Client: The target is bacterial ribonuclease HII: MYSFEAMCHEKGFSCIAGVDEAGRGPLAGPVVSAAVILRPDYDLPGLNDSKKLSESRRKKLFDHIPSQCLAMGIGIVSENRIDEINILRASLESMVLAVNNLSTVPDFLLIDGKFTLDLPLAQQAIVGGDGKSASIAAASVLAKVTRDHIMERLDQEYPGYGLARHKGYPTKDHREAIARMGVLPVHRLSFRGVREFVR

The starting nanobody is: QVQLQESGGGLVQAGGSLRLSCAASGSISSKQNVGWYRQAPGKQRELVAAISHEGTTAYANSVKGRFTISRDNAANTVYLQMNSLKPEDTAVYYCNVRFKVGNIIEDAYWGQGTQVTVSS

A model of the two together, with the target as the first chain:
Amino acid sequence: MYSFEAMCHEKGFSCIAGVDEAGRGPLAGPVVSAAVILRPDYDLPGLNDSKKLSESRRKKLFDHIPSQCLAMGIGIVSENRIDEINILRASLESMVLAVNNLSTVPDFLLIDGKFTLDLPLAQQAIVGGDGKSASIAAASVLAKVTRDHIMERLDQEYPGYGLARHKGYPTKDHREAIARMGVLPVHRLSFRGVREFVR
Amino acid sequence: QVQLQESGGGLVQAGGSLRLSCAASGSISSKQNVGWYRQAPGKQRELVAAISHEGTTAYANSVKGRFTISRDNAANTVYLQMNSLKPEDTAVYYCNVRFKVGNIIEDAYWGQGTQVTVSS
């Protein structure tokens, strides 16, 4: 894991937050972002991109991350908002919400992806950052597991669509459920695979 | 390179006010983000307030409602108005200028700092 955090310290910054999102691709449910400020002495063995971890390992890391953080923040942007402003802007908005929900204001942001946020804070976007920065990797786990929990609750509310299993992604089972039973209030109406059924 | 000079510090009684200035060589353009930071003895440097080139602001929780950051591009200066000062605001205050290039912010430039001391 790269020490982007150490490079920020060398430049005079002391409070570094990693930021990542989960849920850009699904047909249903919100996009969720997390922001994390790790303790200097954090201990999170096996920390990787949440997509590369087993569900069991990810859940275990999720349980440990709070004790290893100085601060955490979650940002959630709804399906309706995604339809209003598009998924790219909604993802960025969820990241801003996550940063604004930190109990301590960071002085530098390390952000997964190609885009910086509309915030006055010092920041750097890092493509593949969840594999290169411990702070981003921790945020990735928080965002993913938080979103998975939301999708599990939605599955209980809307049984028969497989939301707990596929987390809203456009699997064969999900597409077939939409065709058979129709579009849910939690579907992203503007997305291909959903909008064809909106009438 | 941008050279930065802070001014406006000094000794003030609790409850008082000060206005800090950060003047830059070259213009503080609409493309530059500016932040005020402080460092108390024995502590790490921390963000106090920041203002984007578009006017968006952020404040540390400890100063919200008491401090206001503003910019005057014609005067090439960024200000920090500090009201209702408390002894815990005692620190050296630094300004920091960052250049935004596309979606990436490059190197940050720091000033020399100005001392603020708040007596009880």

Consultant: Every structure and binding effect here is computed; none of these binders has been made or tested.

Client: Numbering sequentially along each chain, the first step is N96I/N103V/A108F, all in the binder's CDR3. N96 grazes the target's F13 and A108 rests on it, while N103 hydrogen-bonds to the K114 backbone and contacts F115. True or false: predicted binding changes very little.

Consultant: False; it deteriorates. I96 meets the target's F13, and the new phenylalanine reaches its F13, F108 and A122. V103 keeps F115, but valine's side chain cannot hydrogen-bond. That loss may outweigh the extra packing, though the swaps aren't separated.

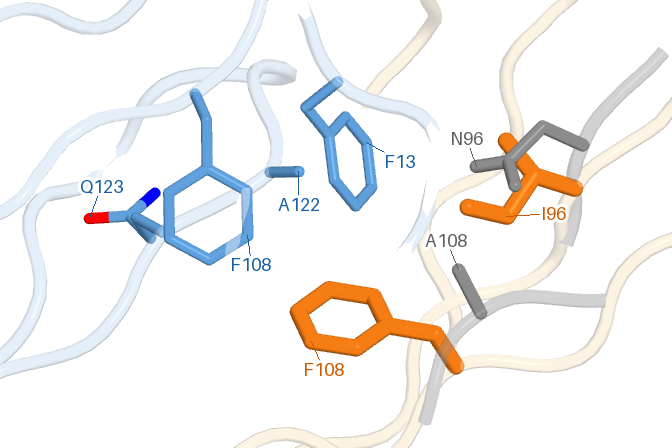
A108F and N96I near the target's F13, F108, A122 and Q123, with old side chains gray, new ones orange and target residues blue. The close-ups each come from a single predicted structure, whose polar contacts are dashed; the text goes by what most predictions agree on, which may be fewer bonds.

Client: Next is S52M/I104M. S52 lies against the target's P120, and I104 brushes its T116. Is complex formation predicted to be favoured or disfavoured?

Consultant: Strongly disfavoured. No reliable binding arrangement emerges. Methionine may be too long for serine's place beside the proline, but that is a guess.

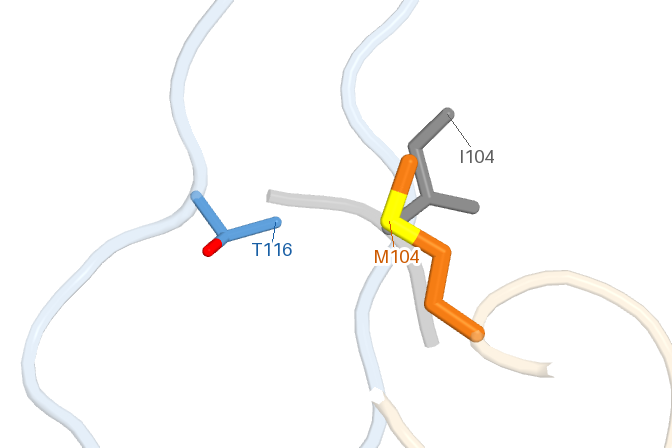
I104M beside the target's T116.

Client: N33 in CDR1 skims the target's P120, and A50 in CDR2 sits against it. Does N33L/A50F make a weaker binder in the predictions?

Consultant: Yes, much weaker, and the complex cannot be placed with confidence. Proline welcomes nonpolar neighbours, but a phenyl ring may not fit where a methyl group already makes contact.

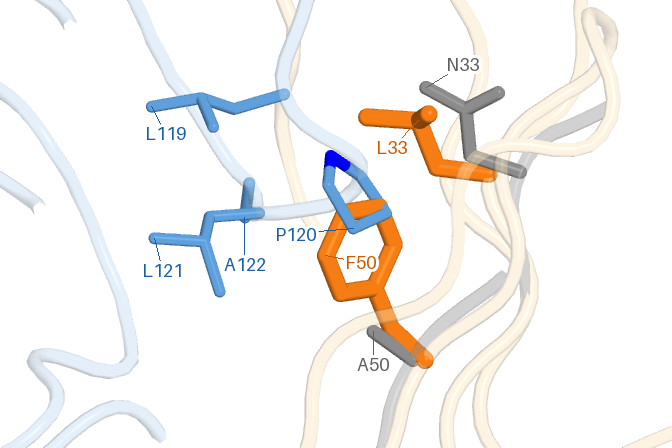
A50F and N33L by the target's L119, P120, L121 and A122.

Client: A58 also rests on the target's P120, and the binder's D107 forms a salt bridge with the target's K11. Tighter or looser predicted binding after A58W/D107E?

Consultant: Far looser, with no dependable pose. Glutamate keeps the negative charge, so I suspect tryptophan's bulk, although neither swap is tried alone.

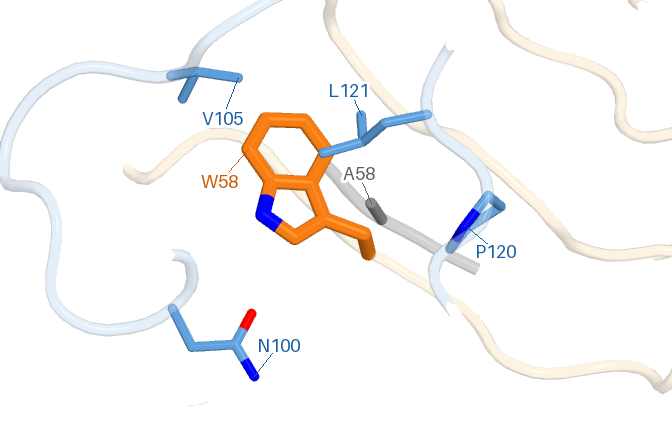
A58W among the target's N100, V105, P120 and L121.

Client: Take Y59L/K100Q/N103Y. Y59 and K100 only graze the target's V105 and T116 respectively, while N103 has its bond to K114 and contact with F115. True or false: modelled binding hardly moves.

Consultant: False; it deteriorates sharply, and the binder finds no convincing position. Losing the asparagine's amide again could matter, but there are no trustworthy contacts to check that against.

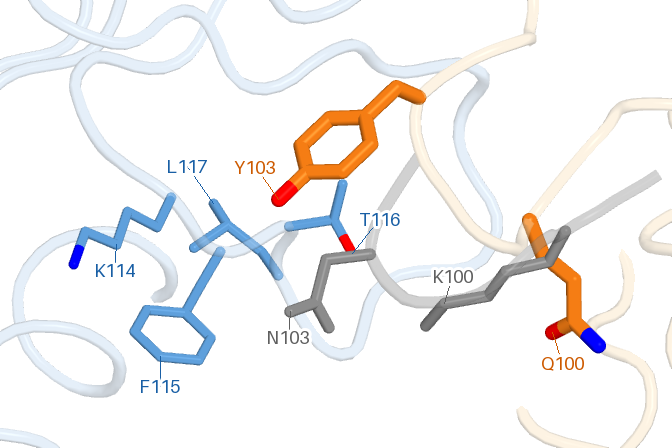
N103Y and K100Q near the target's K114, F115, T116 and L117.

Client: E54 sits near a like charge, the target's D118, and T57 lightly touches its P120. Is the modelled complex favoured or disfavoured by E54Y/T57W?

Consultant: Heavily disfavoured, leaving the pose uncertain. Removing the repulsion ought to help, so perhaps these aromatics crowd the interface or distort CDR2.

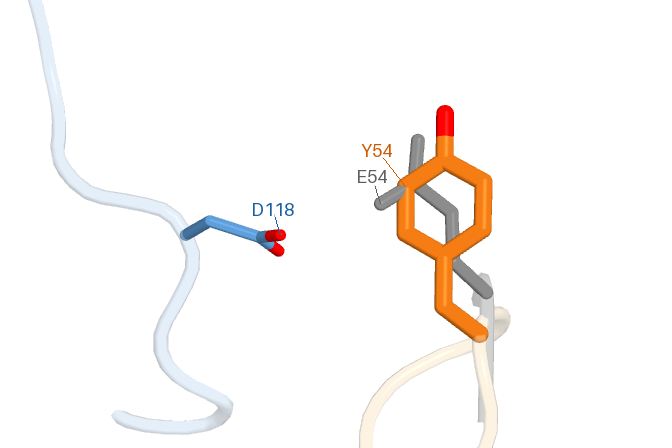
E54Y beside the target's D118.

Client: T56 skims the target's D118 and P120. R98 hydrogen-bonds to the P120 backbone and leans on A122. Is T56I/R98K expected to weaken the binder?

Consultant: No, it is predicted to strengthen it, and this becomes the baseline. I56 packs against the target's D118, and K98 trades the hydrogen bond for contact with L121 as well as A122. The binder's N103 now pairs backbones with the target's A125, I104 meets Q124, and L47 meets V105, while framework residues Y37 and Q44 lose contacts. Slimmer lysine may let CDR3 settle along the target's strand, but the swaps share the credit.

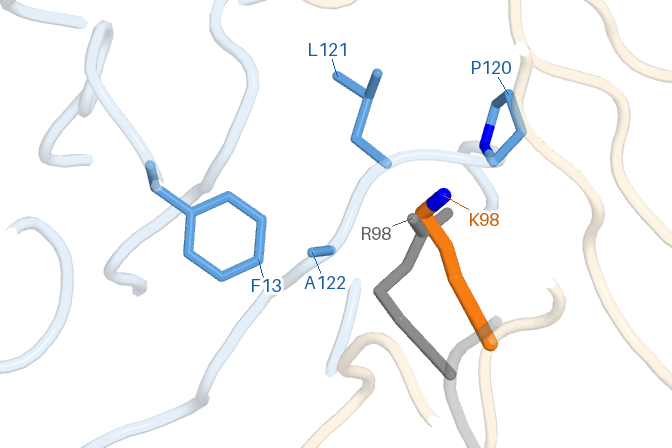
R98K near the target's F13, P120, L121 and A122.

Client: On that baseline, E54 still faces the target's D118, K100 brushes its T116, and the binder's D107 lies against F13. Tighter or looser in the predictions after E54P/K100R/D107N?

Consultant: Tighter, so all three carry forward. P54 makes no lasting contact but removes the like charge. R100 hydrogen-bonds to the target's T116, and N107 keeps F13. Less repulsion, arginine's reach and a neutral group beside the aromatic ring could each contribute.

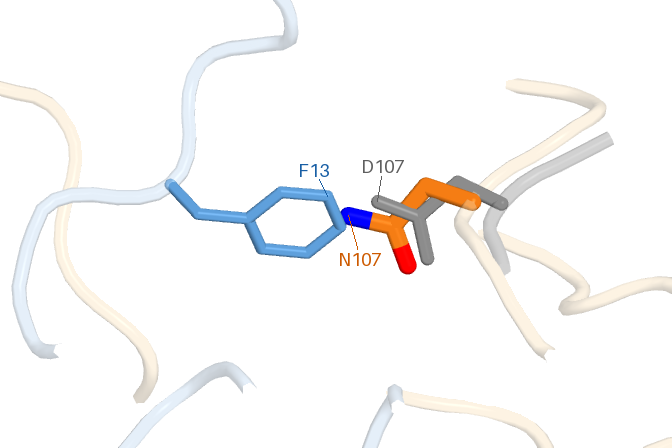
D107N beside the target's F13.

Client: Now N33S/P54T. N33 currently presses on the target's P120, and P54 has no regular partner. True or false: computed binding stays much the same.

Consultant: False; it improves, giving a new baseline. S33 keeps the P120 contact with less bulk, and T54 just reaches the target's D118 without a charge. Such small contact changes don't really explain the gain.

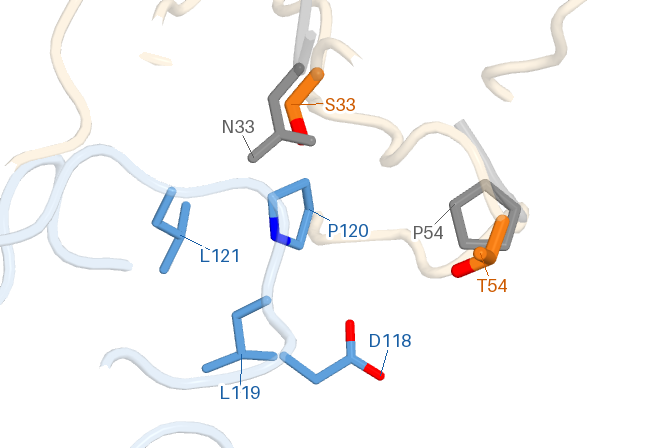
N33S and P54T near the target's D118, L119, P120 and L121.

Client: K98 lies across the target's P120, L121 and A122, and I104 against its Q124. Does K98E/I104S favour or disfavour the predicted complex?

Consultant: It strongly disfavours it. E98 retains only A122, and S104 loses steady contact. The binder's R100 and N103 also lose hydrogen bonds, though some framework contacts return. Shorter polar side chains probably cover this surface poorly, loosening CDR3.

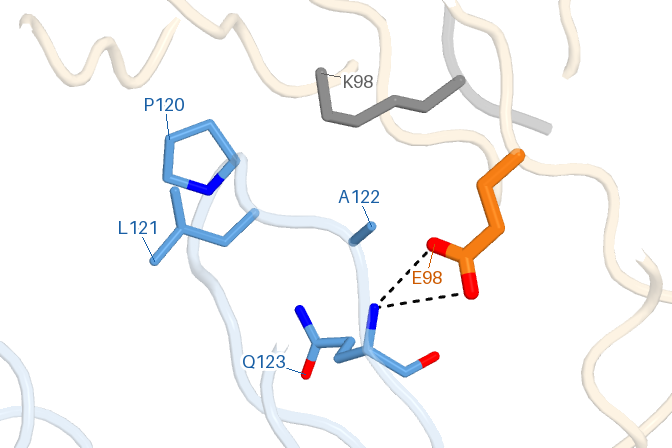
K98E by the target's P120, L121, A122 and Q123.

Client: A50 rests on the target's P120, Y59 grazes its V105, and I105 contacts T116 and Q123, pairing backbones with the latter. Does A50G/Y59K/I105L give a weaker modelled binder?

Consultant: Yes, weaker. G50 scarcely reaches P120, K59 still only grazes V105, and L105 keeps Q123 but loses T116. The binder's N107 also leaves F13. S52 and T54 gain hydrogen bonds to the target's D118, which apparently cannot make up for the lost packing.

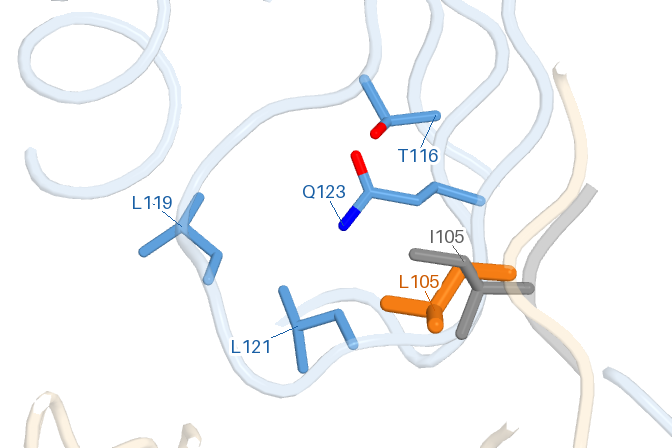
I105L near the target's T116, L119, L121 and Q123.

Client: N103 now hydrogen-bonds to the target's A125 backbone through both main chain and side chain, and I105 holds T116 and Q123. Tighter or looser computed binding after N103S/I105G?

Consultant: Much looser, and the binder shifts. S103 has no stable contact, G105 only brushes the target's K11, and R100's bond to T116 disappears. Isoleucine suits an extended strand whereas glycine is flexible, so the pairing probably unravels.

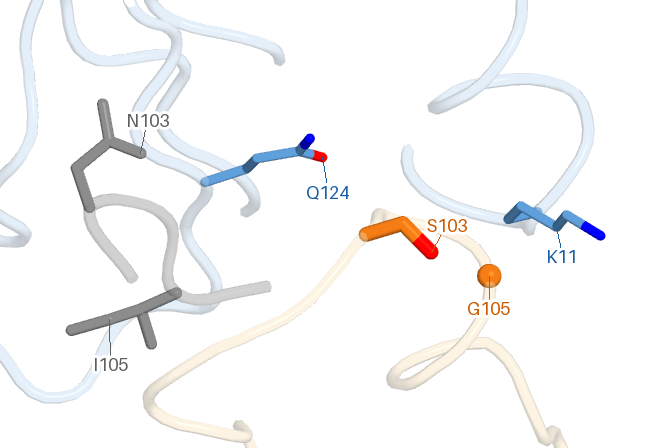
I105G and N103S with the target's K11 and Q124.

Client: Consider I51F/A58L. I51 skims the target's P120, and A58 sits against it. True or false: predicted binding is barely affected.

Consultant: False; it deteriorates. F51 still only skims P120, while L58 reaches the target's V105, P120 and L121, and T54 gains a hydrogen bond to D118. The added contacts don't explain the decline. Position 51 usually points into a nanobody's core, where phenylalanine could cause strain.

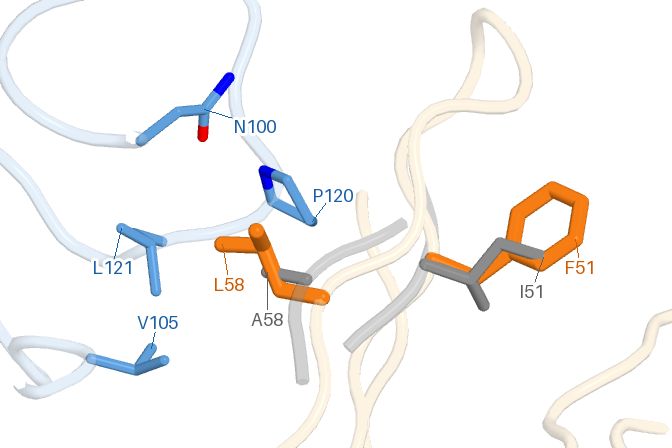
A58L and I51F near the target's N100, V105, P120 and L121.

Client: S52 now only brushes the target's P120, and K98 spans P120 through A122. Is predicted complex formation favoured or disfavoured by S52D/K98E?

Consultant: Greatly disfavoured, without a credible pose. Both swaps add negative charge around a largely nonpolar loop that carries the target's acidic D118. Both steps containing K98E fare badly, which casts suspicion on it without isolating it.

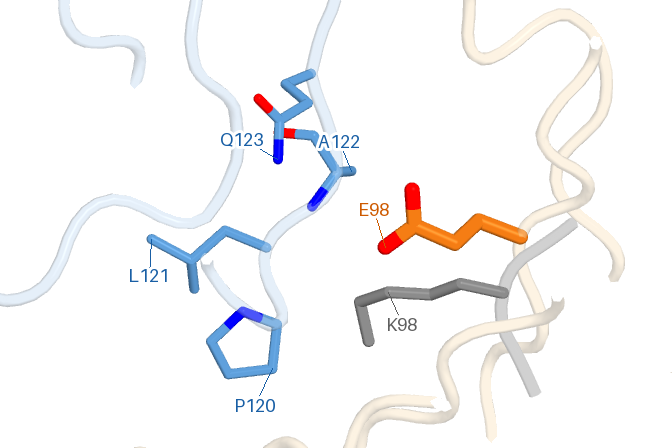
K98E alongside the target's P120, L121, A122 and Q123.

Client: S33 and A58 both contact the target's P120, and I105 sits on its T116 and Q123. Does S33T/A58E/I105Y weaken predicted binding?

Consultant: Yes, severely, and no binding position is well supported. Glutamate beside the proline may be costly to bury, and tyrosine may overfill isoleucine's place.

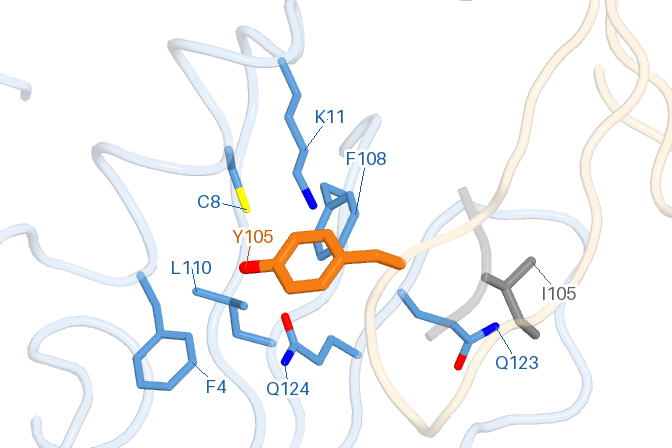
I105Y among the target's F4, C8, K11, F108, L110, Q123 and Q124.

Client: Which design comes out best overall?

Consultant: The one carrying N33S/E54T/T56I/R98K/K100R/D107N. It has a confidently modelled interface and is predicted to bind far better than the start: QVQLQESGGGLVQAGGSLRLSCAASGSISSKQSVGWYRQAPGKQRELVAAISHTGITAYANSVKGRFTISRDNAANTVYLQMNSLKPEDTAVYYCNVKFRVGNIIENAYWGQGTQVTVSS

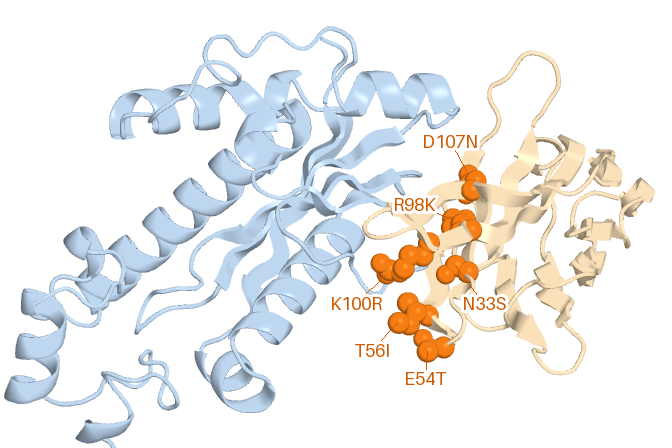
The final complex, with the target pale blue, the binder pale orange and side chains that differ from the start as orange spheres.

Client: What does this target want from a binder?

Consultant: The predictions favour small side chains around the target's P120, supplied by S33, A50 and A58, with K98 stretched across P120 through A122. Near the target's D118, they favour uncharged T54 and I56.

Along the target's Q123 through A125, they favour an extended CDR3, with N103 hydrogen-bonding, I104 packing and I105 doing both. R100 donates a hydrogen bond to the target's T116, acidic E106 pairs with its K11, and neutral N107 rests on its F13. From the framework, L47 covers the target's V105 and D107, and N61 bonds to its S103 backbone.

The predictions discourage bulky or acidic additions around the target's P120, trimming the binder's A50 to glycine, and replacing its N103 or I105. Since every step combines swaps, these preferences are inferences, but extra contacts alone clearly don't ensure better predicted binding.